Interviewer: What is the target, and where does the binder sit?

Designer: It is the protein component of ribonuclease P from Actinomycetota, part of the enzyme that trims precursor tRNA. The site spans a helix near the N-terminus and neighbouring strands and loops. All the structures and binding outcomes here are computed from models, with nothing measured.

Interviewer: The target sequence is MIDSIRYRWEFAQLRSDGQYRRSGPIGLRWIRDGELPAPRVAFAIGKGVGNAVQRNRIRRRLRELLRSFDQHEQIVPGRYLFIVSQQATTSSFDDLRTHLSRLIGSE

The starting antibody Fv, numbered sequentially along each chain, is VH: EVQLVESGGGLVQPGGSLRLSCAASGFTISDRAIHWVRQAPGKGLEWVASIYPEDDLTYYADSVKGRFTISADTSKNTAYLQMNSLRAEDTAVYYCARLANDERGGSINSFGYWGQGTLVTVSS VL: DIQMTQSPSSLSASVGDRVTITCRASQDNVYGLAWYQQKPGKAPKLLIYSATNLQSGVPSRFSGSRSGTDFTLTISSLQPEDFATYYCQQRNLKLQQFTFGQGTKVEIK

A model of the two together, with the target as the first chain:
């Protein structure tokens, strides 16, 4: 199960206490929290990335991939903010899968 | 070494005002939430307010909403609690606190650093 | 909001006793459960976080456990320095609030 980051303080905590890493067109700010019942995710997809339809499509594709990873117990509970660049709009589904696997994998 | 030092407590009449200070050292308050927790004499702990200084986010317990204002001056590395319309039930030792997490980890939901407290007495 | 009820309100015990303090949550979505020790005139000290994790520098005679909405702090063999008041605490995700139990005073018999 994948849940959503919902509250302003959660984003503030990610900014202050979270770690950062990047794979291709996707950055990740994240913090582990074993007390959460499920991973909480959010996507930062600026207007410069695309129009509303394009941004919603990227969001849906990334959530689909994250849901798939979590089915195999790959996502540790915590908060995950995915920062999406324009280049993600031209990435294949398999490329996005590879980048997400690198970001949410171990370490 | 992380330190929090409260000041500004004292005796005040009901309906009066008082401003508490929480001077931080060993970390930069713009990077951390600061919290106020109070304890009435002989009573338990009660969370009062929180601030995320860089995000300009504040949160208050229902018992103090509308009367208390938490703020921060990042140039002085100090948080403040402005207490207005004080009542007898606000009489307490006021602690400032920070979550336990550091650069190497630790609890992100629990208070690991506390000041020694400052006493506020609201009495006629 | 989640209410935390501690029991007992106070207890008397002898050095060497096993002491158990319970904190019961009104709902099953508790987040950030912690245990604190407080001695008279002092600030609280964090003992246990995330229900079961021992804070660095805290003696191993302290332990925490969870069963559903019941959270337990155990002191396996009470020492003279353990006479204090103990509080549980949780954090509300939605409202970003912290809620403490009312406290349990541990006194020497």
């Amino acid at each position: 199960m994948i849940d959503s980051i919902r509250y302003r303080w959660e984003f503030a905590q990610l900014r202050s206490d979270g770690q950062y890493r990047r794979s291709g067109p996707i950055g990740l700010r994240w913090i582990r929290d074993g007390e959460l019942p499920a991973p909480r995710v959010a996507f930062a997809i600026g207007k410069g990335v695309g129009n509303a339809v394009q941004r919603n499509r990227i969001r849906r594709r990334l959530r689909e991939l994250l849901r798939s990873f979590d089915q195999h117990e790959q996502i540790v509970p915590g908060r995950y903010l995915f920062i999406v660049s324009q280049q993600a709009t031209t990435s294949s589904f398999d490329d996005l899968r590879t980048h997400l696997s690198r970001l949410i994998g171990s370490e | 070494e992380v330190q929090l030092v409260e000041s500004g407590g004292g005796l005040v009449q009901p309906g009066g005002s008082l401003r508490l200070s929480c001077a931080a050292s060993g970390f930069t308050i713009s990077d951390r939430a600061i919290h106020w927790v109070r304890q009435a004499p002989g009573k338990g702990l009660e969370w009062v307010a929180s601030i995320y200084p860089e995000d300009d986010l504040t949160y208050y317990a229902d018992s103090v909403k509308g009367r208390f204002t938490i703020s921060a001056d990042t140039s002085k590395n100090t948080a403040y609690l402005q207490m207005n319309s004080l009542r007898a039930e606000d009489t307490a030792v006021y602690y400032c606190a920070r979550l336990a997490n550091d650069e190497r980890g630790g609890s992100i939901n629990s208070f690991g650093y506390w000041g020694q407290g400052t006493l506020v007495t609201v009495s006629s | 909001d989640i209410q935390m009820t501690q029991s007992p309100s106070s207890l008397s015990a002898s050095v060497g006793d096993r002491v158990t303090i319970t904190c019961r949550a009104s709902q099953d979505n508790v987040y950030g459960l912690a245990w604190y020790q407080q001695k008279p005139g002092k600030a609280p000290k964090l003992l246990i976080y995330s229900a079961t994790n021992l804070q660095s520098g805290v003696p191993s005679r302290f332990s925490g456990s969870r069963s559903g909405t019941d959270f337990t702090l155990t002191i396996s063999s009470l020492q003279p320095e353990d006479f204090a008041t103990y509080y549980c605490q949780q954090r509300n995700l939605k409202l970003q609030q912290f809620t403490f139990g009312q406290g349990t005073k541990v006194e020497i018999k």

Would a variant with heavy-chain D31Y and light-chain R91K outcompete it?

Designer: No, it is predicted to lose badly. Heavy-chain Asp31, in CDR-H1, only grazes target Ser16, while light-chain Arg91, in CDR-L3, rests against target Trp9. The variant has no reliable pose. Tyrosine may crowd the helix, or lysine may cover the indole ring less well, but this step cannot separate them.

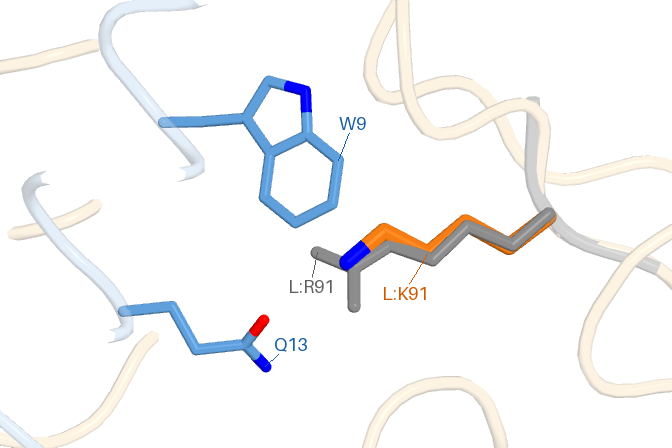
Light-chain R91K is overlaid on the earlier pose, with the old side chain gray, the new one orange, and target Trp9 and Gln13 blue. These views use one predicted model apiece and draw its polar contacts as dashes; a bond that most other predictions lack is treated as absent in the text.

Interviewer: What would you expect from heavy-chain D55N?

Designer: Much weaker binding, probably. This CDR-H2 aspartate touches target Ala12 and forms a salt bridge with target Arg15. Asparagine keeps the shape without the charge, and no convincing pose emerges, which suggests the charge matters.

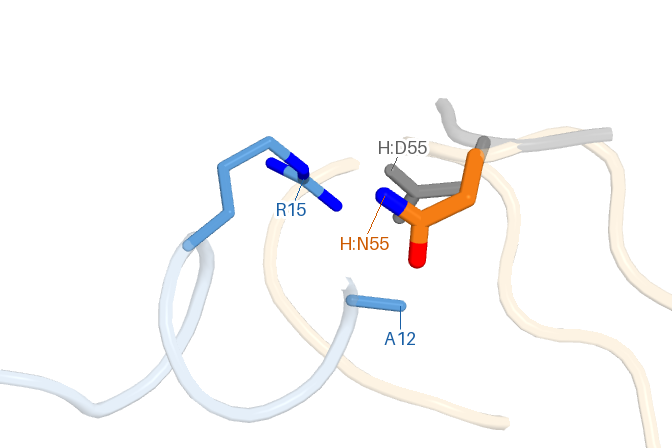
Heavy-chain D55N is overlaid on the earlier pose beside target Ala12 and Arg15.

Interviewer: Before I order heavy-chain E54Q, does it hurt binding?

Designer: Yes, predicted binding suffers greatly. Heavy-chain Glu54 lies against target Arg15 and also pairs with its charge. With neutral glutamine, the placement becomes uncertain. That arginine seems to favor having both acids nearby.

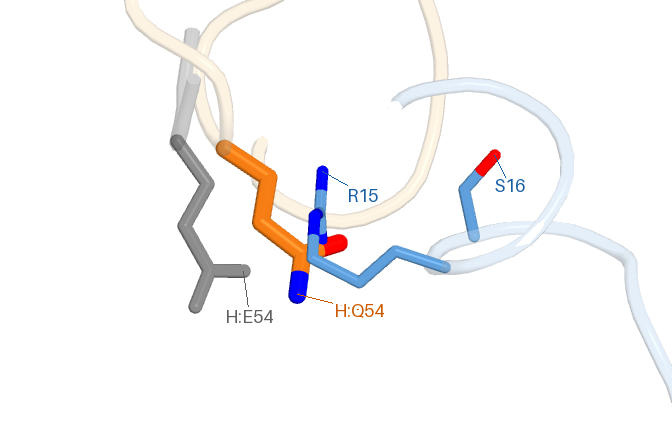
Heavy-chain E54Q is overlaid on the earlier pose near target Arg15 and Ser16.

Interviewer: Would heavy-chain S30Y with D55E beat the working design?

Designer: No, it would plausibly lose by a wide margin. Heavy-chain Ser30 has no consistent target contact, and the variant has no dependable pose to inspect. Glutamate keeps Asp55's charge but may reach too far for target Arg15. The bulky tyrosine could equally be responsible.

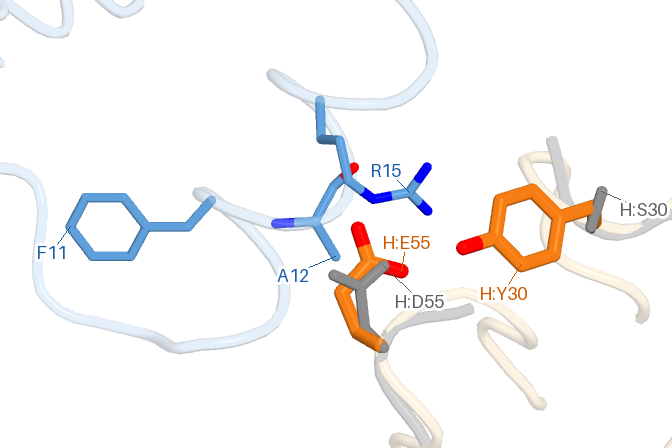
Heavy-chain D55E and S30Y are overlaid on the earlier pose, with target Phe11, Ala12 and Arg15.

Interviewer: What should I expect from light-chain L93E?

Designer: Stronger binding, probably. In CDR-L3, the leucine contacts target Trp9 and Leu36, and its backbone hydrogen-bonds to Trp9. Glutamate gives up Leu36, keeps the Trp9 interactions and adds salt bridges to target Arg40 and Arg79. Those apparently outweigh an approach to the like-charged target Glu10 and the loss of heavy-chain Glu54's salt bridge. This becomes the working design.

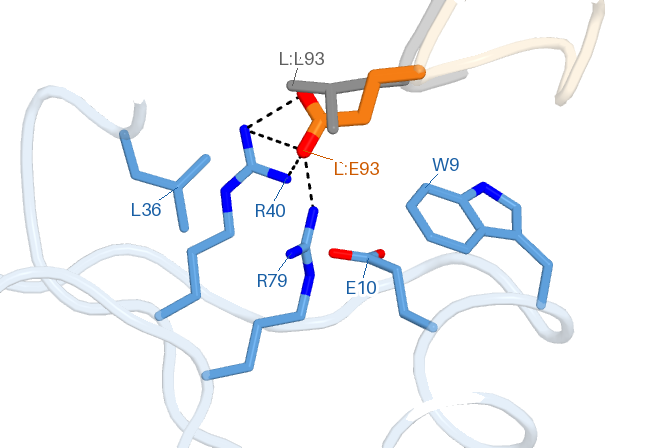
Light-chain L93E is shown with target Trp9, Glu10, Leu36, Arg40 and Arg79.

Interviewer: Does heavy-chain E54K hurt binding?

Designer: Yes, severely, in the prediction. Although Glu54 now lacks its salt bridge, it still lies against target Arg15. Lysine would put one positive charge beside another, a likely reason the model cannot settle on a pose.

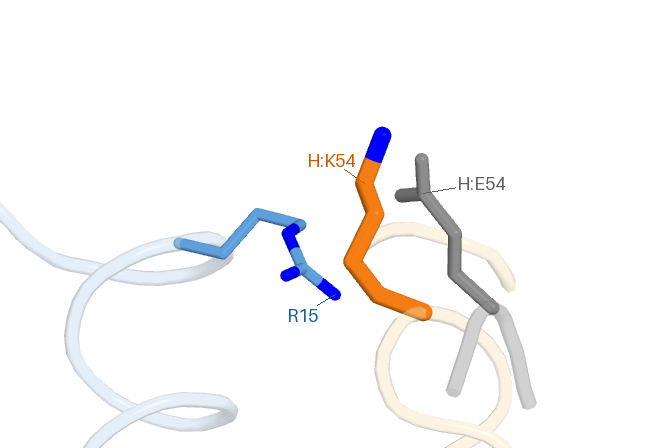
Heavy-chain E54K is overlaid on the earlier pose beside target Arg15.

Interviewer: Would heavy-chain A33F with L57Q outcompete the working design?

Designer: Yes, plausibly it would. Ala33 in CDR-H1 makes no lasting contact, whereas phenylalanine reaches target Trp9 and Ala12. In CDR-H2, Leu57 leans on target Arg8 and Trp9. Glutamine stays against Arg8 and hydrogen-bonds to the backbone of both.

Nearby heavy-chain contacts shift too. Tyr52 leaves Trp9 and bonds to Ala12's backbone, Asp55 leaves Ala12, Asp31's backbone bonds to target Ser16, and Glu54 regains its bridge to target Arg15. Better filling and new hydrogen bonds could both contribute, so neither substitution gets sole credit. Both carry forward.

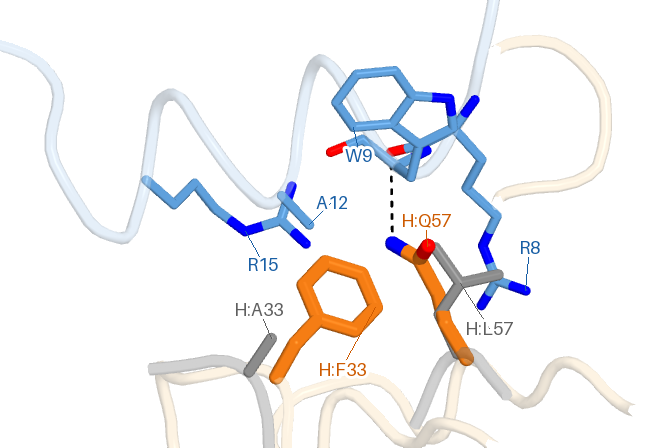
Heavy-chain L57Q and A33F are shown with target Arg8, Trp9, Ala12 and Arg15.

Interviewer: What would you expect from heavy-chain D55N in this new setting?

Designer: Far weaker binding, likely. Asp55 now forms salt bridges with target Arg8 and Arg15, and its backbone bonds to Arg8. The neutral amide again yields no trustworthy pose, reinforcing the case for a negative charge here.

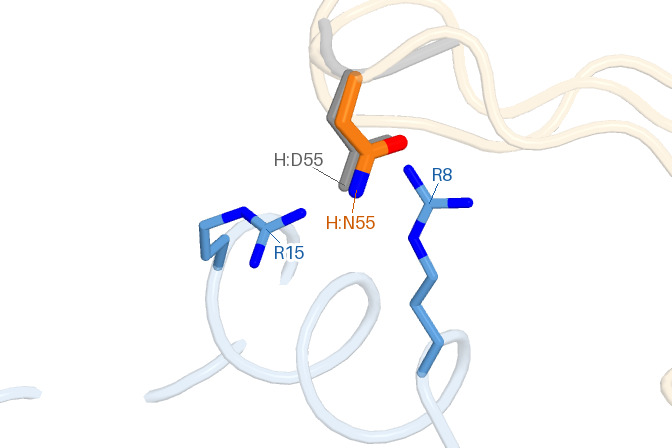
Heavy-chain D55N is overlaid on the earlier pose with target Arg8 and Arg15.

Interviewer: Before light-chain R91G goes on the order sheet, does it hurt?

Designer: Yes, predicted binding falls sharply. Glycine removes the side chain lying against target Trp9 and may loosen CDR-L3, and the pose becomes unreliable. Together with the earlier lysine variant, this suggests that arginine's length and flat, charged tip suit the indole.

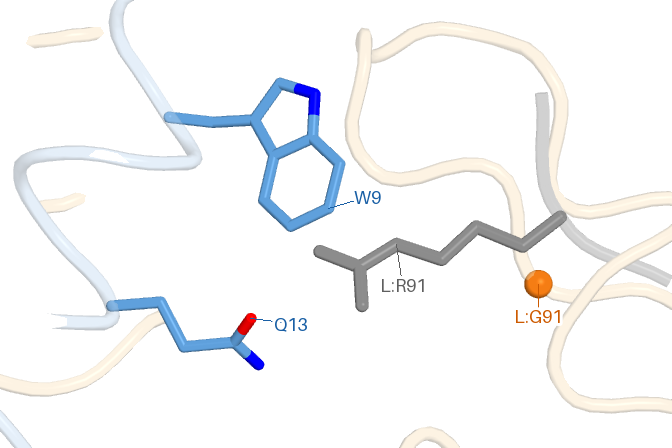
Light-chain R91G is overlaid on the earlier pose near target Trp9 and Gln13.

Interviewer: Would heavy-chain Q57D beat the working design?

Designer: No, plausibly it would lose. Glutamine hydrogen-bonds to the backbone of target Arg8 and Trp9, while the shorter aspartate merely brushes Arg8. Heavy-chain Glu54 also loses its bridge to target Arg15, and Asp55 its bonds to Arg8. Reach and the ability to donate hydrogen bonds seem more useful here than another acid.

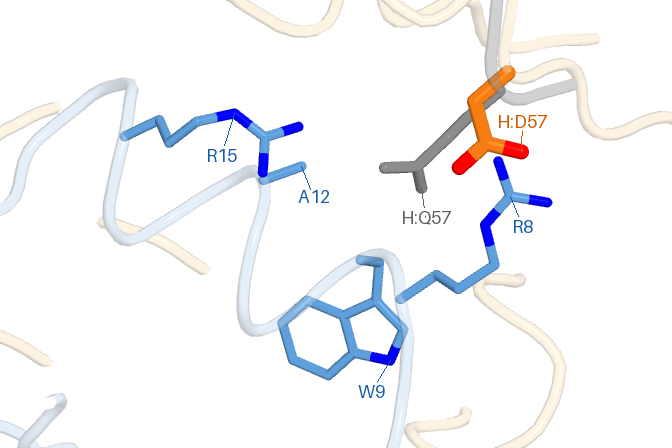
Heavy-chain Q57D is shown with target Arg8, Trp9, Ala12 and Arg15.

Interviewer: What about heavy-chain E54N together with light-chain Y31I?

Designer: Expect weaker binding, likely. Asparagine still touches target Arg15, but both heavy-chain acids' salt bridges to it disappear. In CDR-L1, tyrosine hydrogen-bonds to target Asp33 and Arg79 and lies against Asp33 and Glu35. Isoleucine, lacking the ring and hydroxyl, only skims target Trp9, Glu35 and Arg79. Heavy-chain Phe33 gains contact with target Gln13, while heavy-chain Asp31 loses its bond to target Ser16. Either substitution could explain the decline.

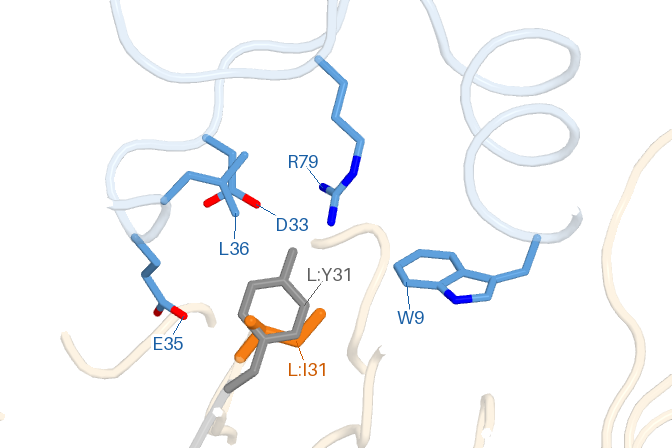
Light-chain Y31I is shown with target Trp9, Asp33, Glu35, Leu36 and Arg79.

Interviewer: Does heavy-chain I108G hurt binding?

Designer: No, it is predicted to be essentially neutral. This CDR-H3 isoleucine touches target Gln13 and hydrogen-bonds to it through the backbone. Glycine keeps that bond, so the side chain appears dispensable, although heavy-chain Gln57 loses its bond to target Trp9. The working design keeps isoleucine.

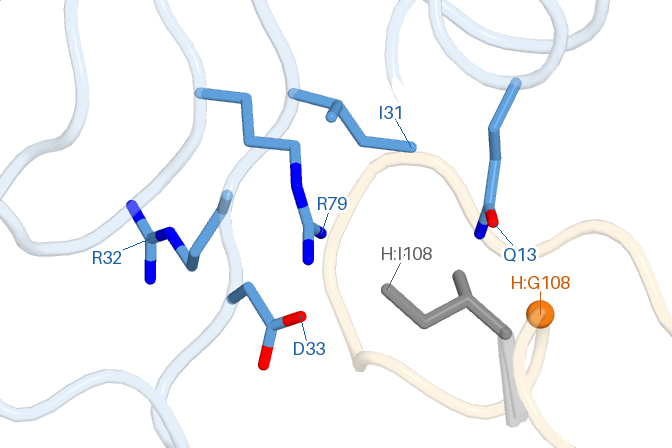
Heavy-chain I108G is shown with target Gln13, Ile31, Arg32, Asp33 and Arg79.

Interviewer: Would heavy-chain F33Y outcompete the working design?

Designer: No, it is predicted to fall far behind. Either ring contacts target Trp9 and Ala12, but with tyrosine, heavy-chain Gln57 loses its hydrogen bonds to the backbone of target Arg8 and Trp9. Perhaps the hydroxyl has no room and displaces its neighbours.

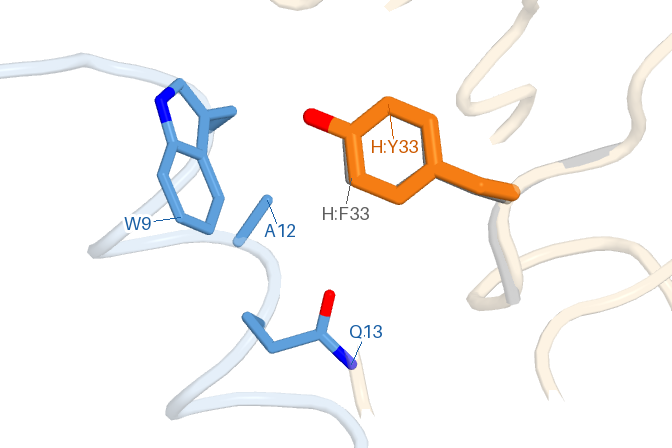
Heavy-chain F33Y is shown with target Trp9, Ala12 and Gln13.

Interviewer: What would you expect from heavy-chain Y52T?

Designer: Much weaker binding, probably. This CDR-H2 tyrosine covers target Ala12 and hydrogen-bonds to its backbone. Threonine touches Ala12 and Ser16 but makes no such bond. Heavy-chain Phe33 picks up target Gln13, yet heavy-chain Asp31, Glu54 and Asp55 lose polar links to target Ser16, Arg15 and Arg8, respectively. The large ring may hold these loops in register with the helix.

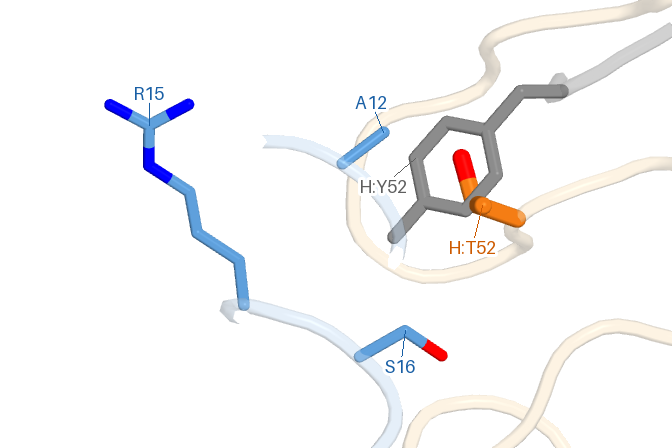
Heavy-chain Y52T is shown with target Ala12, Arg15 and Ser16.

Interviewer: Before I order heavy-chain N101R, does it hurt?

Designer: No, it is actually predicted to help, and it carries forward. Asparagine and arginine at this CDR-H3 position both just graze target Asp17, so direct contact doesn't explain the gain. However, heavy-chain Asp102 gains a salt bridge with target Arg32, and heavy-chain Gly105's backbone bonds to target Gln19. Arginine may favor a better loop shape.

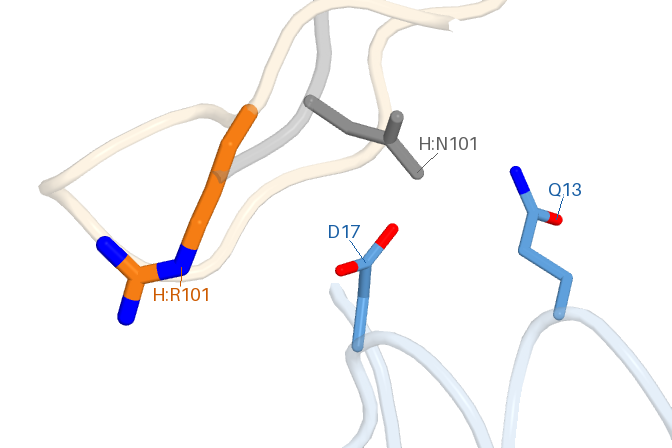
Heavy-chain N101R is shown near target Gln13 and Asp17.

Interviewer: Which design comes out best overall?

Designer: The one with light-chain L93E and heavy-chain A33F, L57Q and N101R. Its modelled interface is confident, and it is predicted to bind far better than the start.

Its sequence is VH: EVQLVESGGGLVQPGGSLRLSCAASGFTISDRFIHWVRQAPGKGLEWVASIYPEDDQTYYADSVKGRFTISADTSKNTAYLQMNSLRAEDTAVYYCARLARDERGGSINSFGYWGQGTLVTVSS VL: DIQMTQSPSSLSASVGDRVTITCRASQDNVYGLAWYQQKPGKAPKLLIYSATNLQSGVPSRFSGSRSGTDFTLTISSLQPEDFATYYCQQRNEKLQQFTFGQGTKVEIK

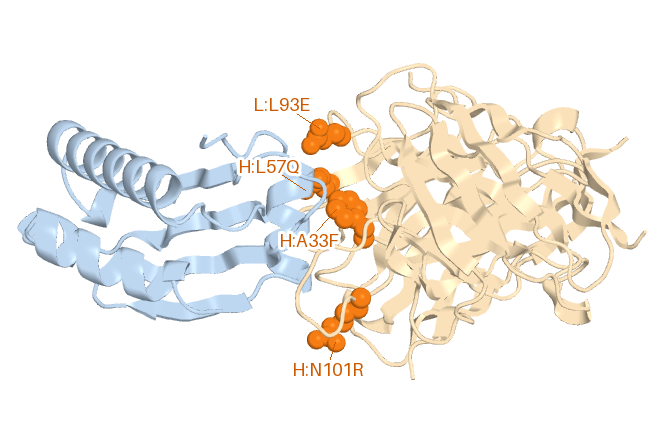
The final complex shows the target in pale blue, the binder in pale orange, and side chains changed from the start as orange spheres.

Interviewer: So what does this target want from a binder?

Designer: The predictions favor acids placed against its arginines: heavy-chain Glu54 at Arg15, Asp55 at Arg8 and Arg15, Asp102 at Arg32, and light-chain Glu93 at Arg40. Around target Trp9 and Ala12, they favor heavy-chain Phe33 and Tyr52, light-chain Arg91, and a hydrogen-bond donor with the reach of heavy-chain Gln57.

The favored design also keeps light-chain Tyr31 at target Asp33 and Arg79, and heavy-chain Arg32 paired with target Asp17. Heavy-chain Arg101 seems to help indirectly, while heavy-chain position 108 can do without its side chain.

On the heavy chain, the predictions argue against neutralizing Glu54 or Asp55, reversing Glu54's charge, putting aspartate at 57, adding a hydroxyl to Phe33 or shrinking Tyr52. On the light chain, they argue against stripping Arg91 of its side chain.